A proline sits in a helical stretch of the target, a polyketide cyclase from Amycolatopsis, with greasy side chains to one side of it and positively charged ones to the other. A 63-residue minibinder lies across this site. All structures and binding effects here are computed rather than measured, and may be mistaken.

Target sequence: MKQVQSRVVTPKPIDEVYAYLADFTNQPEWRFDVVSCSLASGEGGAPGAKYHQRVKPRGKEIDSEVELTRADKPAEVAFRTLDPGPVTVSGAWHLKSTGTGTEVICDVVIETHGFLRLLEFTMGPSLRKISDRYERDLSARLNP

Starting binder: NKFKKEFEEFKEIFTELLEAEENGDLKEYFFGGDELDEEDIEEIEENIAIIYPIYKAFYKILN

Predicted starting complex, target first:
């Protein structure tokens, strides 16, 4: 199991930040690897909502399905991947109002099963760099 | 069986990773690889070296 955490601070009010993050159709605006994201089923921004994403992590587009598992407005949005196979990605944004804006903590957990757990050791540097880039790009989006 | 099927999935991915390492293509192999520096690549190579004898042992047992 691999865990990655990132942190973004913005002067934007917490309700605005929450609305932006909870709407996964916004993800192409800041995630460099997401080509498109659309609501596939359920109510957007609510628990059980499922999004279909076209992602391009290494030059080829692939399909990914993501479900919102918790949406505790304005403090938390949680999600998990529904893609087939032995790897599950889950995570959450945790938002806290500050005196001057909003603090966003993103926790991501990558779980693998069976023999693929050995490959988790090789993913560390890549996951750290991806997380750092997401952090930079989300920060840029929330601090224009 | 399930155990052998899981090993075959691992074997497919790990051999692709080994080929990428041998060809100097680790940056192209990993998601976000253009962000990886030389120190990152060395860490990945060290981790592959740790996994390799475990892979060989299971390959011998299951094949």
């Amino acid at each position: 199991m691999k865990q990655v955490q990132s942190r973004v601070v913005t002067p934007k009010p917490i309700d605005e930040v929450y609305a932006y993050l909870a709407d996964f159709t916004n993800q192409p605006e800041w995630r460099f690897d997401v080509v498109s994201c659309s609501l596939a089923s359920g109510e957007g921004g609510a628990p059980g909502a499922k999004y279909h994403q076209r992602v391009k992590p290494r030059g080829k587009e692939i399909d990914s399905e993501v479900e919102l598992t918790r949406a505790d407005k304005p403090a938390e949005v949680a999600f998990r991947t529904l893609d087939p196979g032995p790897v599950t990605v889950s995570g959450a944004w945790h938002l806290k109002s500050t005196g001057t804006g909003t603090e966003v903590i993103c926790d991501v957990v990558i779980e693998t099963h069976g023999f693929l757990r050995l490959l988790e050791f090789t993913m560390g540097p890549s996951l750290r760099k991806i997380s750092d880039r997401y952090e930079r790009d989300l920060s840029a989006r929330l601090n224009p | 069986n399930k155990f052998k099927k899981e090993f075959e999935e691992f074997k497919e991915i790990f051999t692709e990773l080994l080929e990428a390492e041998e060809n100097g293509d680790l940056k192209e192999y990993f998601f976000g690889g253009d962000e990886l520096d030389e120190e990152d690549i060395e860490e990945i190579e060290e981790n592959i070296a740790i996994i390799y004898p475990i892979y060989k042992a299971f390959y011998k047992i299951l094949n």

Each trial edits the parent, meaning the best design so far, and is compared with it.

If you try N47->A in the binder, what outcome for binding would you anticipate?

Prediction: A large improvement. In helix 3, N47 rests against target F121 and T122 and hydrogen-bonds to the F121 backbone. Alanine gives up the bond but keeps both neighbours, while binder E35 gains a backbone hydrogen bond to target K129. A small, nonpolar, helix-favoring residue plausibly suits this spot better than an amide. This variant becomes the parent.

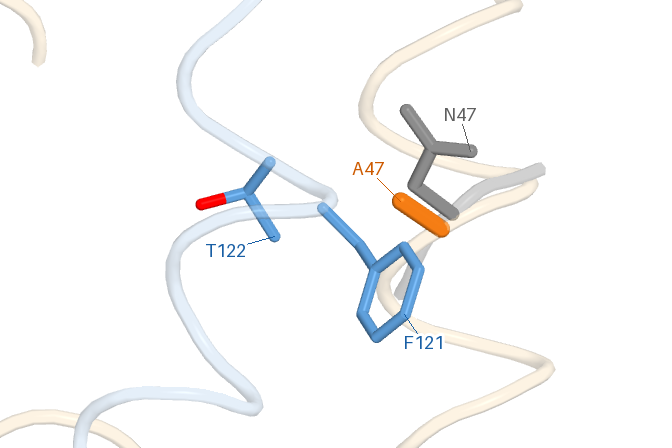
N47->A beside target F121 and T122, with the old side chain gray, the new one orange and target residues blue. The close-ups each come from a single predicted structure, whose polar contacts are dashed; the discussion ignores those that don't recur across predictions.

Could A20->D weaken the interaction with the target?

Prediction: Yes, it likely weakens it greatly. Neither residue at this helix 1 position touches the target steadily, so direct contacts offer no explanation. Elsewhere, binder I54 leaves target L118 and binder E35 loses its backbone bond. The added charge may disturb the binder's own packing. The edit is dropped.

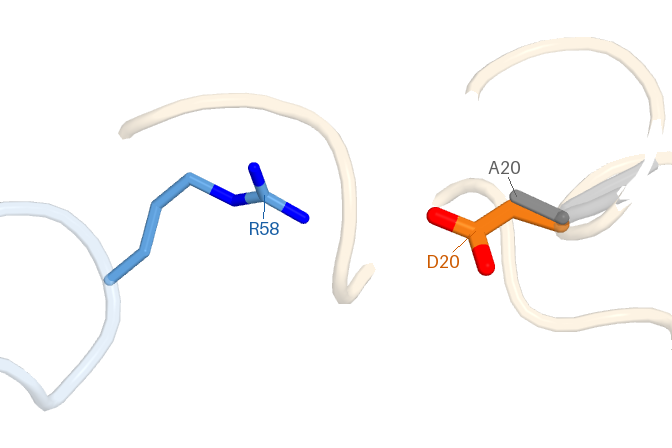
A20->D, shown with target R58.

What is the expected binding outcome of F10->H relative to the parent?

Prediction: Likely severely impaired. From helix 1, F10 nestles among target F115, L118 and L119. Histidine meets target P86 and L116 instead, and binder L17 loses target T122. The polar ring seems poorly matched to the greasy patch, and F10 stays.

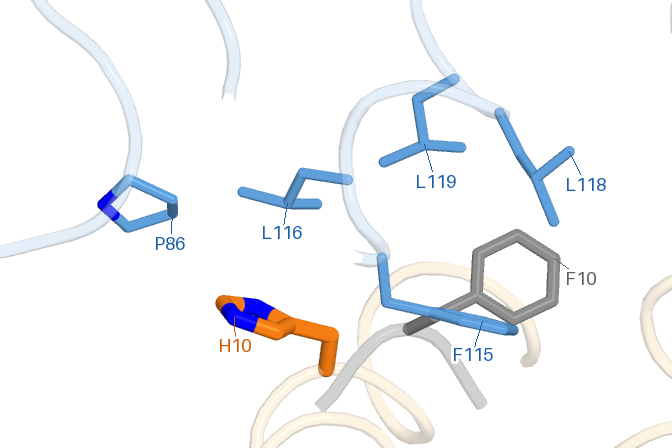
F10->H among target P86, F115, L116, L118 and L119.

Is the F10->L variant predicted to be an improvement on the parent?

Prediction: No, roughly equal. Leucine keeps target F115 and L119 and trades L118 for L116, while binder I51 and L62 pick up target F121 and F115, respectively. Together with the histidine result, this suggests that hydrophobicity matters more here than a ring. The parent is retained.

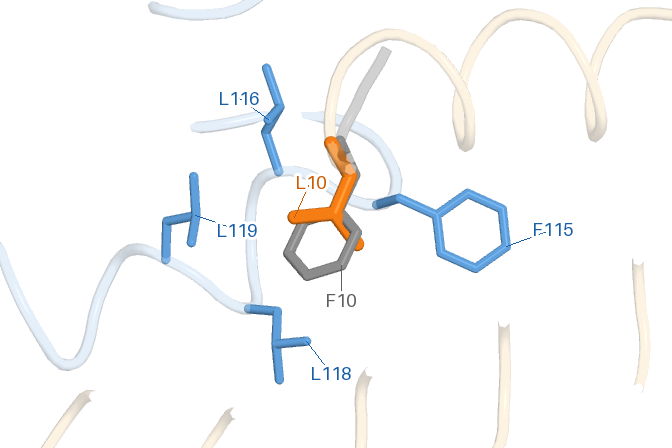
F10->L among target F115, L116, L118 and L119.

Does binding to the target get worse or better with F30->N?

Prediction: Worse, most likely. In the binder's loop, F30 lies against target T122 and S126, whereas asparagine only grazes S126 and I130. Neighbouring binder F31 shifts from target F32 and D33 toward R58. A new salt bridge from binder E16 to target R58 apparently cannot replace the lost packing. F30 is kept.

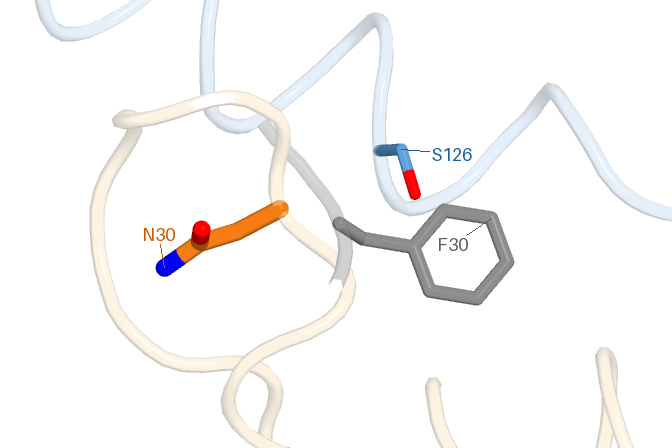
F30->N near target S126, with the old binder laid onto the new pose.

What would you anticipate for binding after L17->I?

Prediction: A decline. L17 in helix 1 leans on target T122, but isoleucine only brushes T122 and L119, and binder F30 loses target S126. Branching closer to the backbone may leave the side chain poorly shaped to reach across. The edit is set aside.

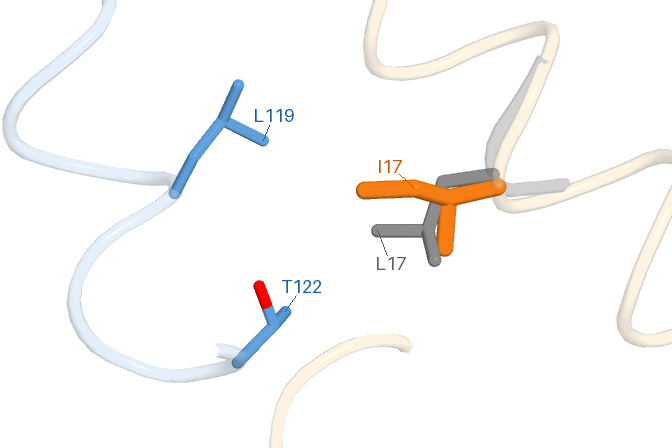
L17->I beside target L119 and T122.

Could D40->Q loosen the binder's hold on the target?

Prediction: Yes, probably by a lot. D40 in helix 3 touches target P125 and forms salt bridges with R128 and K129. The glutamine variant cannot be placed reliably on the target, so its contacts are unknown, though losing the negative charge is a likely cause. D40 remains.

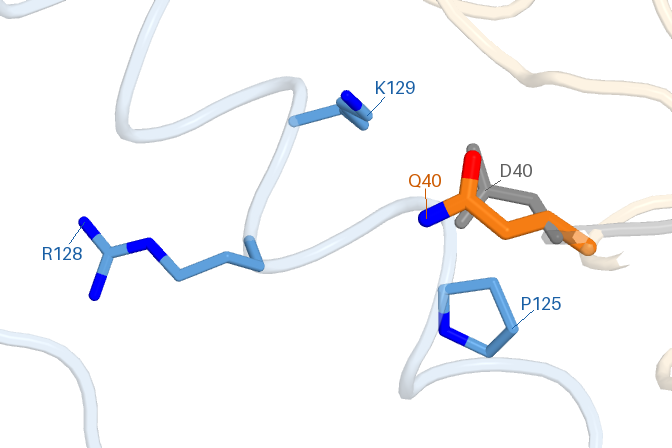
D40->Q with target P125, R128 and K129.

How is F14->W expected to bind relative to the parent?

Prediction: Likely comparably. F14 in helix 1 presses on target L119, which tryptophan only skims, while binder I51 gains target F121. The larger ring appears to add nothing useful and is not carried forward.

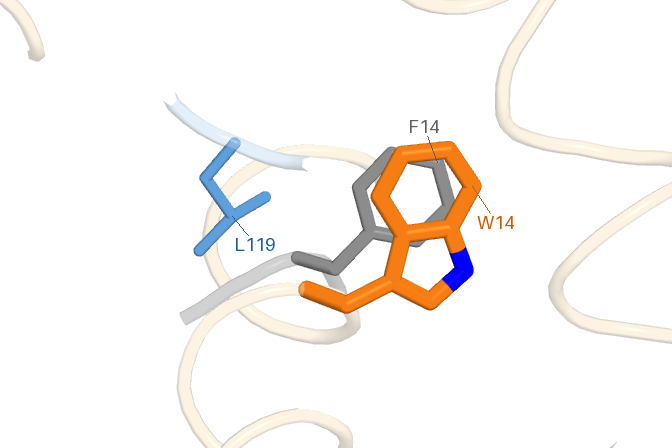
F14->W beside target L119.

Would I13->L be predicted to improve on the parent?

Prediction: No, about equal. Both residues reach from helix 1 to target L119. Unlike position 17, this position seems indifferent to where the side chain branches. The parent stands.

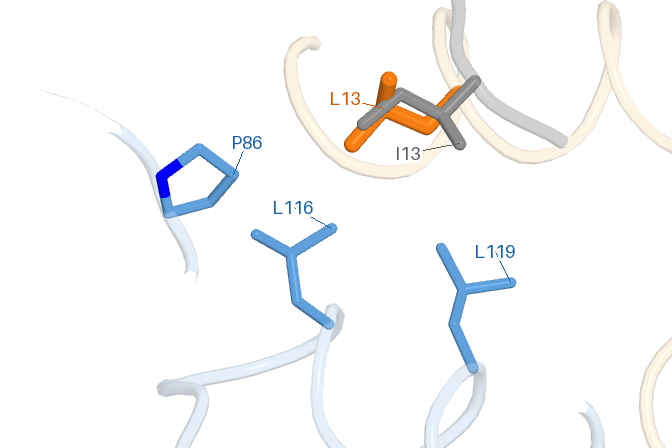
I13->L near target P86, L116 and L119.

Can you tell me whether binding gets worse or better with F30->Y?

Prediction: Most likely neither. Tyrosine preserves the packing against target T122 and S126 and adds hydrogen bonds to the side chain and backbone of T122. Those bonds may only repay the cost of taking the hydroxyl out of water. Given the asparagine result, the ring's bulk seems to be what counts. F30 stays.

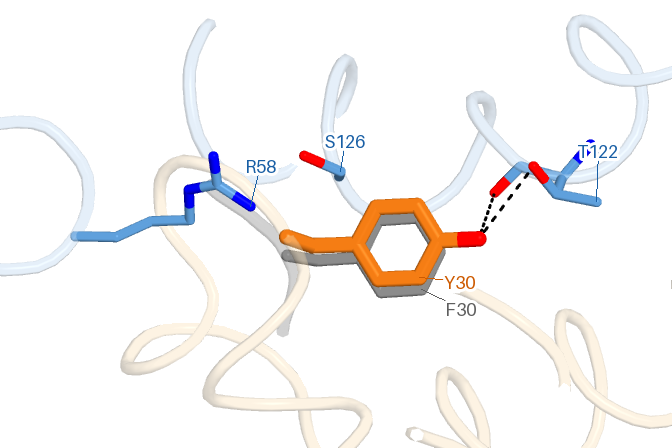
F30->Y with target R58, T122 and S126.

If you try G32->S, what do you expect for binding?

Prediction: Essentially no change. This loop glycine scarcely reaches target P57 and I130, while serine settles against S126 and I130. Binder G33 and D34 gain bonds to target R133 and R136, respectively, but binder F31 loses target D33, P57 and its backbone bond to S126. The changes appear to cancel, and glycine is retained.

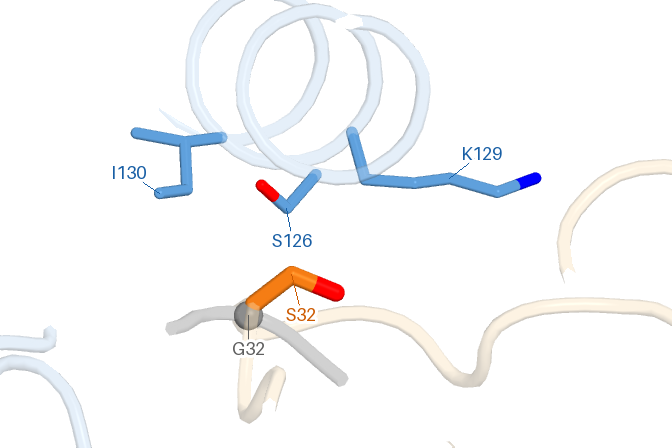
G32->S near target S126, K129 and I130.

Could A47->L weaken the interaction?

Prediction: Yes, it likely does. Leucine touches target F121 and T122 just as alanine does, but binder I54, farther along helix 3, loses target L118. Both leucine and asparagine trail alanine, suggesting that a small side chain lets the helix sit closer. A47 is kept.

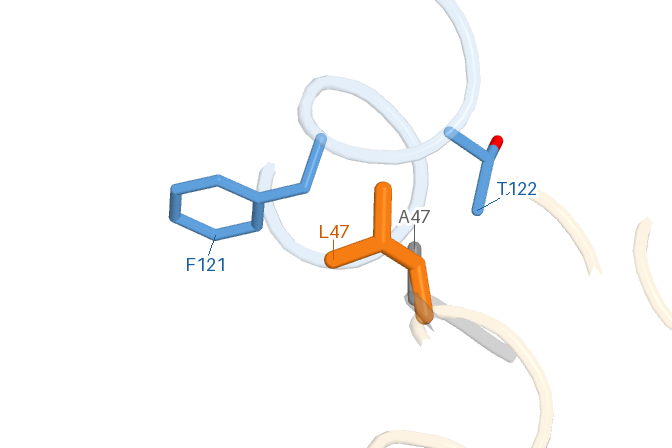
A47->L beside target F121 and T122.

What binding outcome is expected for E35->V relative to the parent?

Prediction: Likely much impaired. From the loop, E35 forms salt bridges with target R133 and R136 and a backbone bond to K129. Valine loses these and lies against target F32, K129 and I130, while binder L17 and F30 both leave target T122. New salt bridges from binder E16 to target R58 and K60 apparently fail to compensate. The edit is discarded.

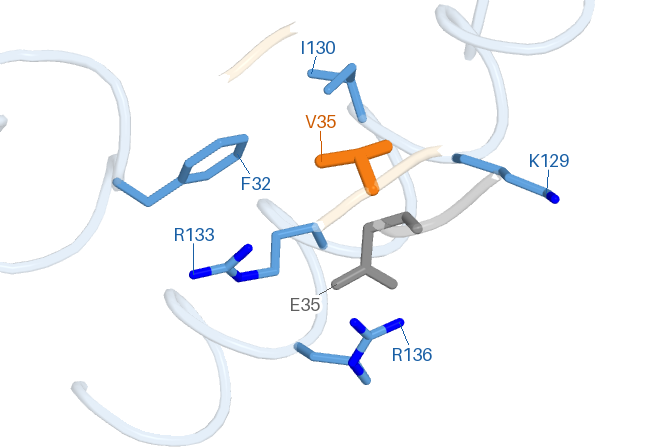
E35->V among target F32, K129, I130, R133 and R136.

Is D40->P predicted to be an improvement on the parent?

Prediction: No, a large step backward. The variant has no dependable placement on the target. Proline removes the charge that pairs with target R128 and K129 and may also distort helix 3. Because helix-friendly glutamine fares badly too, lost charge is the simpler shared explanation. D40 stays.

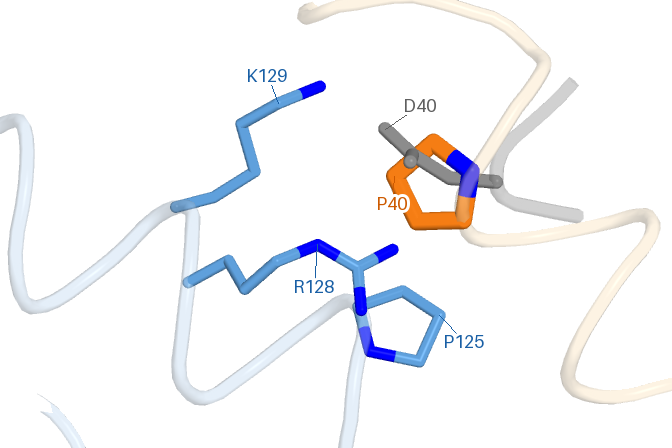
D40->P with target P125, R128 and K129, the variant laid onto the parent's pose.

Does binding get worse or better with E43->R?

Prediction: Far worse, most likely. E43 in helix 3 touches target P125 and pairs with R128. The variant's position is too uncertain to read contacts from, but arginine would plausibly turn that attraction into repulsion. The parent is unchanged.

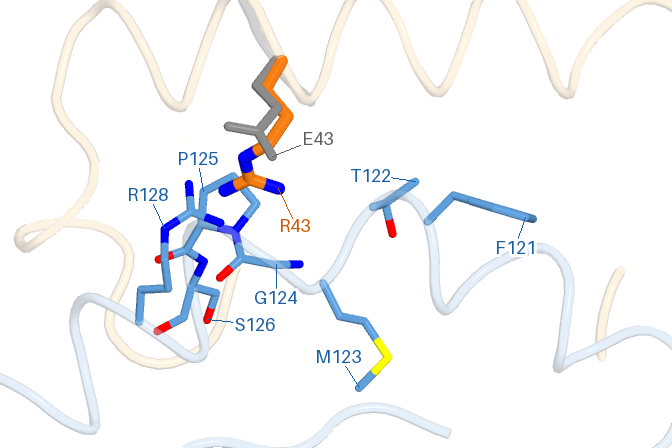
E43->R with target F121 through S126 and R128, the variant laid onto the parent's pose.

If you try L36->F, what outcome for binding would you anticipate?

Prediction: An improvement. In the loop, L36 touches only target P125, whereas phenylalanine spreads over P125, S126 and K129. Binder I51 also gains target F121. Binder F14 loses target L119, binder F30 loses target S126, and binder E35 gives up its backbone bond, but the broader packing seems to outweigh these losses. The edit is carried forward.

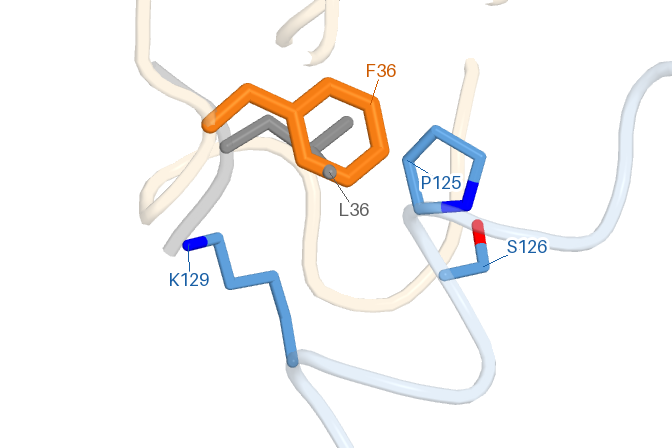
L36->F beside target P125, S126 and K129.

Which design comes out best overall?

It is N47->A + L36->F, predicted to bind far better than the start, with a confidently modelled interface.

Final binder: NKFKKEFEEFKEIFTELLEAEENGDLKEYFFGGDEFDEEDIEEIEEAIAIIYPIYKAFYKILN

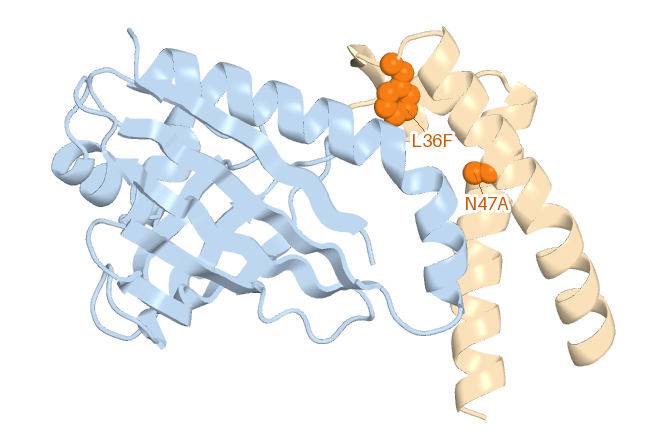
The whole final complex, with the target pale blue, the binder pale orange and the side chains changed by N47->A + L36->F as orange spheres.

What does this target want from a binder?

The predictions favor hydrophobic cover for target F115, L116, L118, L119 and F121, supplied mainly by binder F3, F7, F10, I13, I51, I54 and F58. Leucine serves about equally at binder positions 10 and 13, while position 47 does best with small alanine. In the binder's loop, aromatic rings are favored at 30 and 36, facing target T122 and P125, and the untested F31 reaches target F32, P57 and I130. Acidic side chains are favored at binder 35, 40 and 43, opposite target R128, K129 and R136.

The predictions argue most strongly against removing or reversing those charges, or placing histidine at binder position 10 or aspartate at 20. They also disfavor asparagine at 30, isoleucine at 17 and larger side chains at 47.